The surface that this nanobody covers on its target, a bacterial DUF4160 domain-containing protein, consists of a loop and the helical stretch beside it. The loop mixes glutamates with leucine and isoleucine, while the helical part presents a hydrophobic patch bordered by lysines and another glutamate.

The target sequence is: MPTIMRFSTSRLTIYPNEHGLPHFHLEFIDGDRCSVAIETLEILVGEVNPPKKMAEAIKWAVENQALLFAKWEEITR

The starting nanobody is: EVQLVESGGGLVQPGGSLTLSCAASGFTVSDYIMAWYRQAPGKKRELVAFIFDDGSTKYMDSVKGRFTISRDNAKNSVYLQMNSLRAEDTAVYYCAAEQLVARSGSWGQGTLVTVSS

Every structure and binding outcome here is computed, and none is measured. Residues are numbered sequentially along each chain, without an antibody numbering scheme. Each round makes a replacement in the parent, the best design so far.

Round 1 makes Ala102Tyr in the binder's CDR3, where the alanine only grazes target Ile43. The replacement seems to diminish predicted affinity sharply. The variant has no reliable modelled placement on the target, so its contacts cannot be read. A large aromatic ring may not fit so close to the target loop.

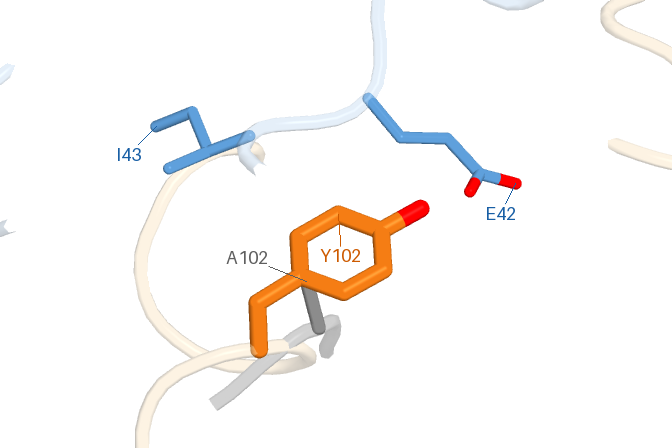
Ala102Tyr is shown with the old side chain in gray, the new one in orange, and target Glu42 and Ile43 in blue. The close-ups each come from a single predicted structure, whose polar contacts are dashed; the text goes by what most predictions agree on, which may be fewer bonds.

Round 2 tries Gln99Leu. This CDR3 glutamine rests against target Ile43, Glu47 and Val48 and hydrogen bonds to the backbone of Val48. The predicted effect on binding is strongly detrimental, and the docking becomes uncertain. Leucine is similar in size but has no amide, so the missing hydrogen bond is a plausible cause.

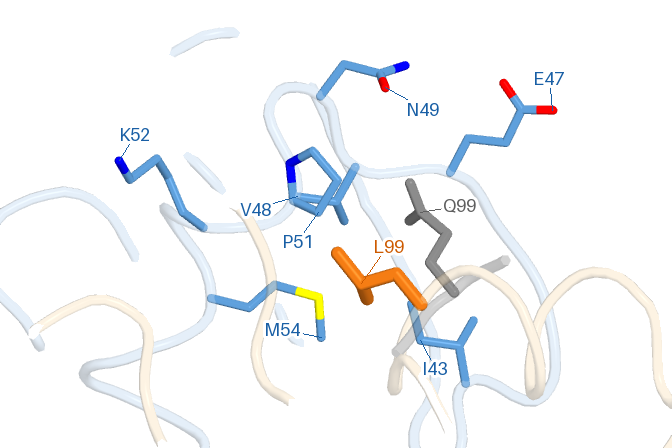
Gln99Leu appears among target residues including Ile43, Glu47, Val48 and Pro51.

Round 3 moves to CDR2 with Phe52Trp, at a ring that lies on target Ala55, Ile58 and Lys59. Binding is expected to be far worse than the parent's. No trustworthy complex emerges, perhaps because the larger indole cannot settle against the helix as the phenyl ring does.

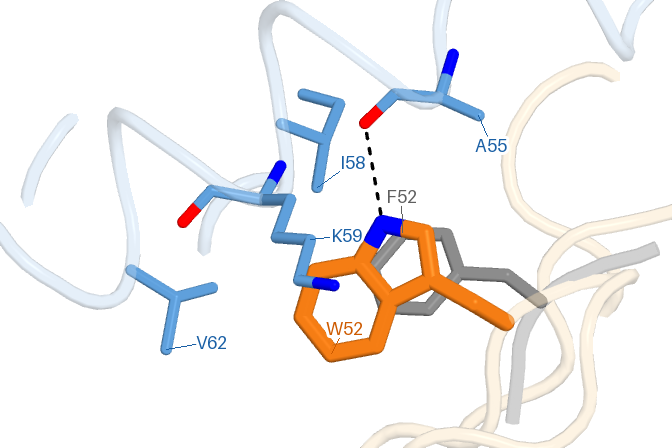
Phe52Trp is drawn beside target Ala55, Ile58, Lys59 and Val62.

In round 4, Arg103Val replaces a CDR3 arginine that leans on target Glu47 and forms a salt bridge with it. The change appears to lower modelled affinity greatly, leaving the binder's position unresolved. A short, uncharged valine cannot pair with the glutamate, which probably contributes.

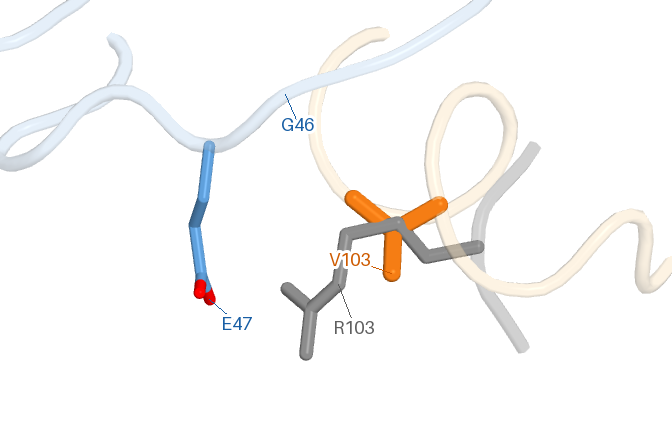
Arg103Val is overlaid on the parent's pose near target Gly46 and Glu47.

Round 5 makes Asp54Asn in CDR2, where the aspartate forms a salt bridge with target Lys59. The computed effect is very unfavorable, and the new contacts cannot be assigned with confidence. Asparagine keeps nearly the same shape while dropping the charge, which suggests that the charge itself matters here.

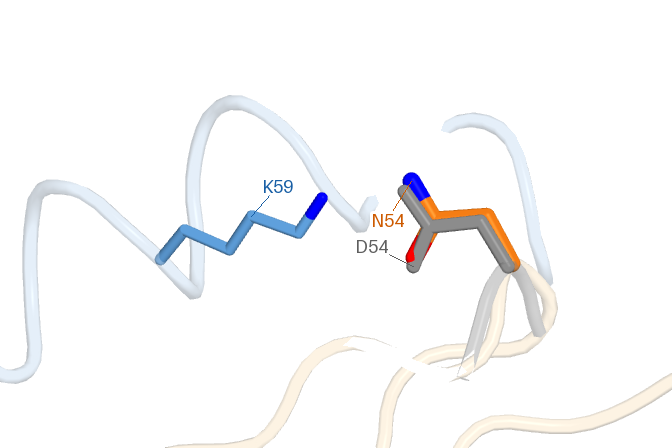
Asp54Asn is superimposed on the parent's pose next to target Lys59.

Round 6 tests Lys58Asn. The binder's CDR2 lysine lies along target Lys59, Val62 and Glu63, making a salt bridge with the glutamate. Predicted binding falls far below that of the parent, with no dependable docking. Asparagine lacks both the long aliphatic stem and the positive tip, and either loss could matter.

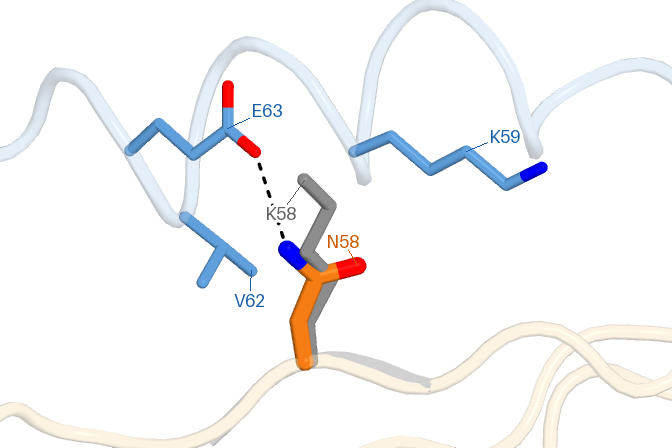
Lys58Asn is shown facing target Lys59, Val62 and Glu63.

Round 7 makes Asp54Glu, lengthening the binder's acidic partner for target Lys59 by one methylene group. This seems to cut predicted affinity severely, and the complex is poorly defined. Since the charge is preserved, the likely lesson is that a salt bridge also depends on reach and geometry.

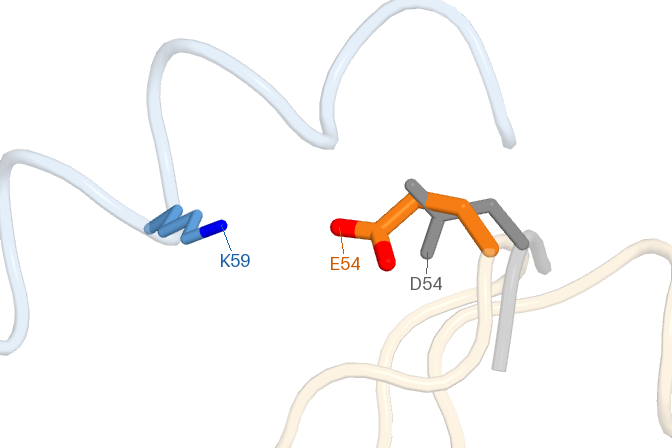
Asp54Glu is drawn with target Lys59.

In round 8, Lys58Glu reverses the charge of the binder lysine that touches target Lys59 and Val62 and pairs with Glu63. The modelled effect on binding is detrimental. The new glutamate still meets Val62 but sits near the like charge of Glu63, and binder Lys64 also loses its salt bridge to that residue. Repulsion is a reasonable explanation, although the contacts do not show why neutral asparagine fares worse.

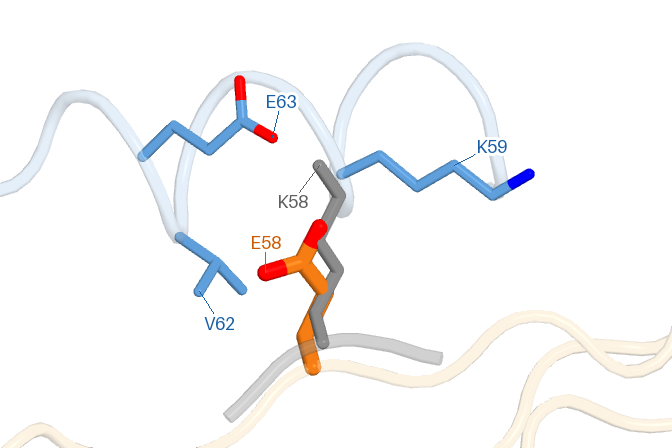
Lys58Glu appears opposite target Lys59, Val62 and Glu63.

Round 9 introduces Asp53Tyr at a CDR2 aspartate that sits against target Lys52. Binding is predicted to be much weaker than the parent's, and no clear arrangement of the two proteins results. A small acid may suit the neighborhood of a lysine better than a bulky ring, even without a salt bridge.

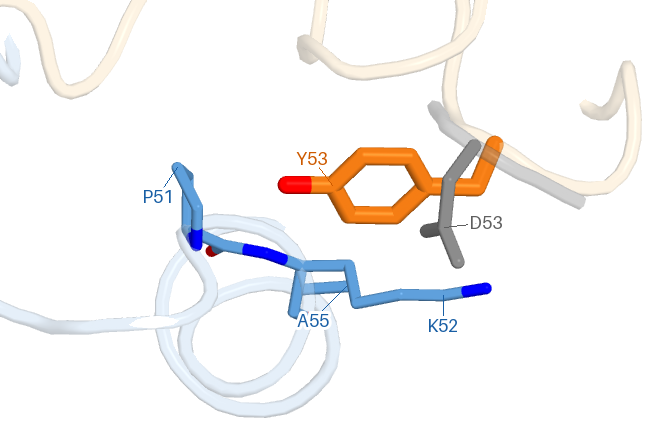
Asp53Tyr is shown near target Pro51, Lys52 and Ala55.

Round 10 makes Phe50Val, shrinking a CDR2 side chain that covers target Leu41, Ile58 and Val62. Computed affinity appears to drop steeply, and the binder finds no convincing position. Valine is hydrophobic too, but is probably too short to span a patch that runs from the loop to the helix.

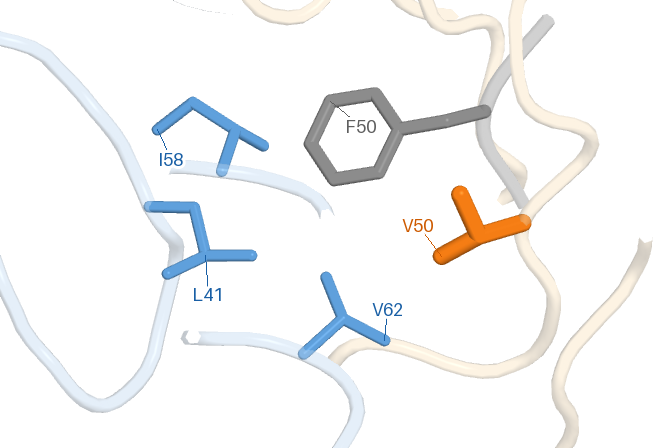
Phe50Val is drawn against target Leu41, Ile58 and Val62.

Round 11 tries Arg103Ser, putting a small polar residue in place of the binder arginine paired with target Glu47. The predicted effect is heavily detrimental, with the docking again in doubt. Serine does no more than valine to replace the arginine, suggesting that polarity is no substitute for length and positive charge.

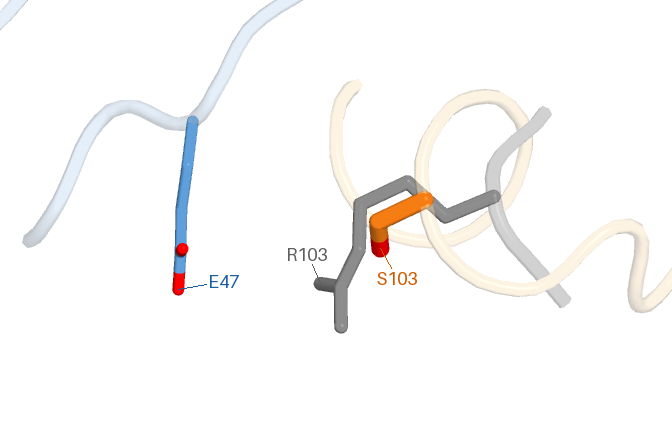
Arg103Ser is shown beside target Glu47.

Round 12, with the starting design still the parent, makes Glu98Ile. This CDR3 glutamate makes only glancing contact with target Leu41, Glu42, Ile43, Pro51, Met54 and Ile58. Predicted binding is better than the parent's, and the variant becomes the new parent. Ile98 packs against target Ile58, and its backbone hydrogen bonds to the backbone of target Ile43. The likely reason is that a carboxylate is costly to bury among mostly nonpolar groups, whereas isoleucine suits them and favors an extended backbone.

Other contacts shift as well. Binder Ile33 now reaches target Ile58, while binder Gln99 meets target Met54 and moves its hydrogen bond from the backbone of Val48 to that of Pro51. Binder Tyr37 loses contact with target Glu42, and binder Lys64 gives up its salt bridge with target Glu63.

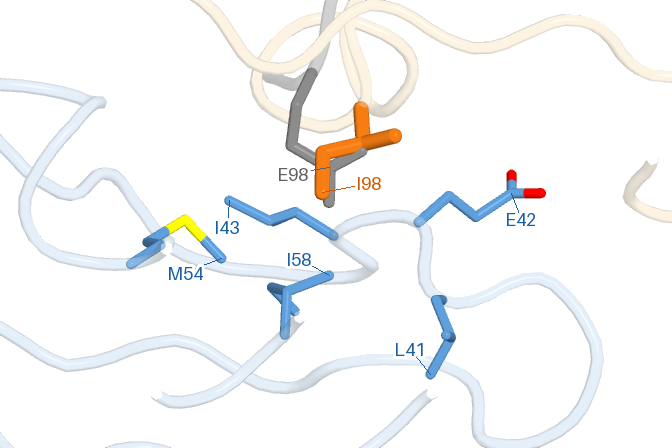
Glu98Ile appears among target Leu41, Glu42, Ile43, Met54 and Ile58.

Round 13 makes Asp31Ile in CDR1, where the aspartate just brushes target Pro51 and Lys52. The replacement seems to enhance predicted affinity, and it is carried forward with Glu98Ile. The isoleucine touches the same residues just as lightly, so the contacts do not explain the gain.

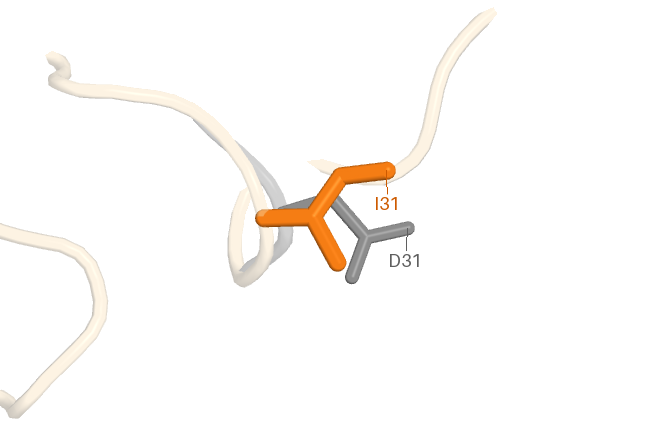
Asp31Ile is shown with no target residue close enough to be drawn.

Round 14 tests Asp54Trp at the binder aspartate that pairs with target Lys59. The expected effect on binding is severely detrimental, and the variant cannot be placed reliably. Tryptophan removes the charge and adds bulk. Taken with asparagine and glutamate, it points to a need for both the charge and the short reach of aspartate.

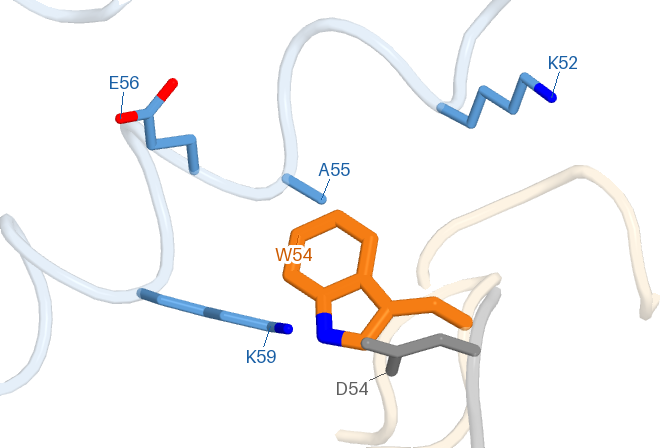
Asp54Trp is laid onto the parent's pose near target Lys52, Ala55, Glu56 and Lys59.

In round 15, Lys58His replaces the binder lysine that lies on target Lys59 and Val62 and bridges to Glu63. Modelled binding is far poorer than the parent's. Of these contacts, histidine keeps only Val62. Binder Ile31 gains packing with target Pro51, but binder Ile33, Phe52 and Asp53 lose their contacts with target Met54, Ala55 and Lys52, respectively. Shorter and mostly uncharged, histidine probably cannot anchor this edge, and the fit along the helix may loosen as a result.

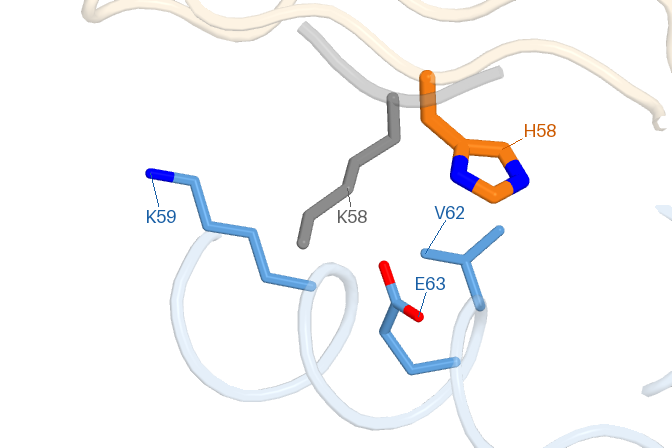
Lys58His is drawn with target Lys59, Val62 and Glu63.

Round 16 makes Ala102Leu at the CDR3 alanine, which in this parent skims target Ile43 and Leu44. The change seems to reduce computed affinity greatly. Leu102 presses on target Glu42, as do binder Tyr37 and Trp107, and binder Lys58 adds packing with target Glu63. However, binder Val101 leaves Glu42, and Ile98 loses both its backbone hydrogen bond to target Ile43 and its packing on Ile58. As with tyrosine, extra bulk may displace CDR3, so that the new contacts come at the cost of more useful ones.

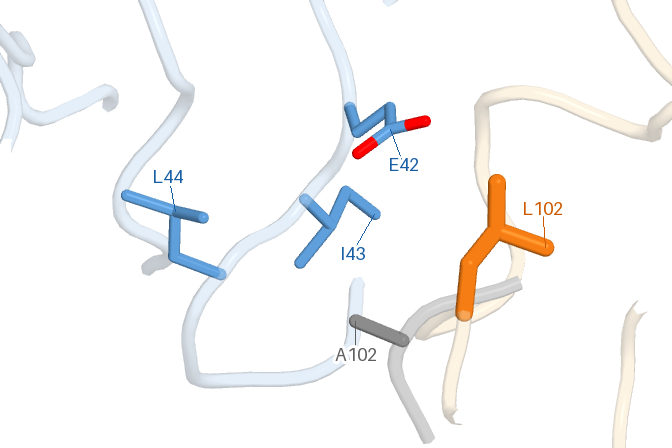
Ala102Leu is shown alongside target Glu42, Ile43 and Leu44.

Round 17 tries Arg103Leu at the binder arginine that still rests on target Glu47 and forms a salt bridge with it. The predicted effect is detrimental, and the parent is retained. Leucine makes no consistent contact with the target, which fits the idea that this position works through charge pairing. The penalty is smaller than for valine or serine, but those replacements belong to a different parent.

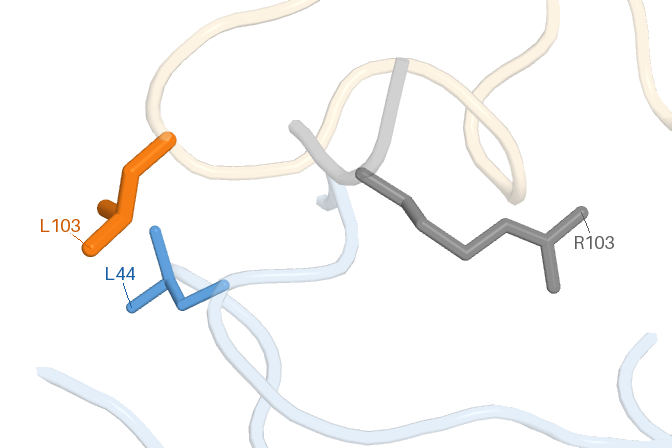
Arg103Leu is shown near target Leu44, with the parent laid onto the variant's pose.

The best design overall is Glu98Ile + Asp31Ile. It is predicted to bind far better than the starting nanobody, and its interface is modelled with confidence.

Its sequence is: EVQLVESGGGLVQPGGSLTLSCAASGFTVSIYIMAWYRQAPGKKRELVAFIFDDGSTKYMDSVKGRFTISRDNAKNSVYLQMNSLRAEDTAVYYCAAIQLVARSGSWGQGTLVTVSS

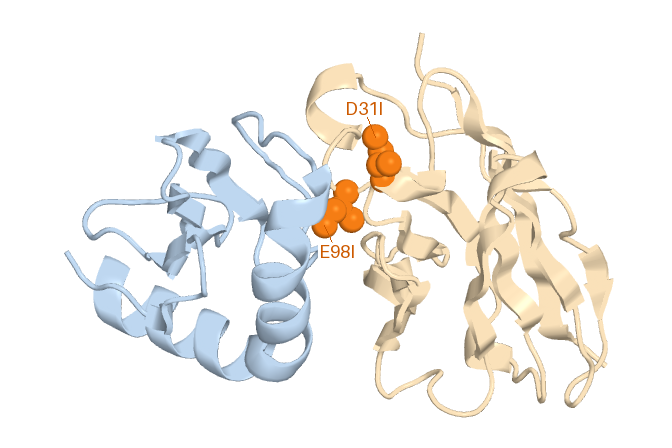
The whole final complex has the target in pale blue and the binder in pale orange, with the side chains from Glu98Ile + Asp31Ile as orange spheres.

Against this target, the predictions favor a hydrophobic center surrounded by matched charges. Binder Ile33, Phe50, Phe52 and Ile98 cover the patch formed by target Leu41, Met54, Ala55, Ile58 and Val62. Size appears to matter, since phenylalanine is preferred to valine at 50 and to tryptophan at 52. In CDR3, the favored residues are a nonpolar isoleucine at 98, whose backbone pairs with target Ile43, a hydrogen-bonding glutamine at 99, and a small alanine at 102. Isoleucine is also preferred to aspartate at binder position 31, for no evident structural reason.

Around that center, the predictions favor the binder's short, acidic Asp53 and Asp54 beside target Lys52 and Lys59, and its long, basic Lys58 and Arg103 opposite target Glu63 and Glu47. They argue against neutralizing or reversing those charges, lengthening the acid at 54, adding bulk at 102, or leaving a carboxylate at 98 against the hydrophobic patch.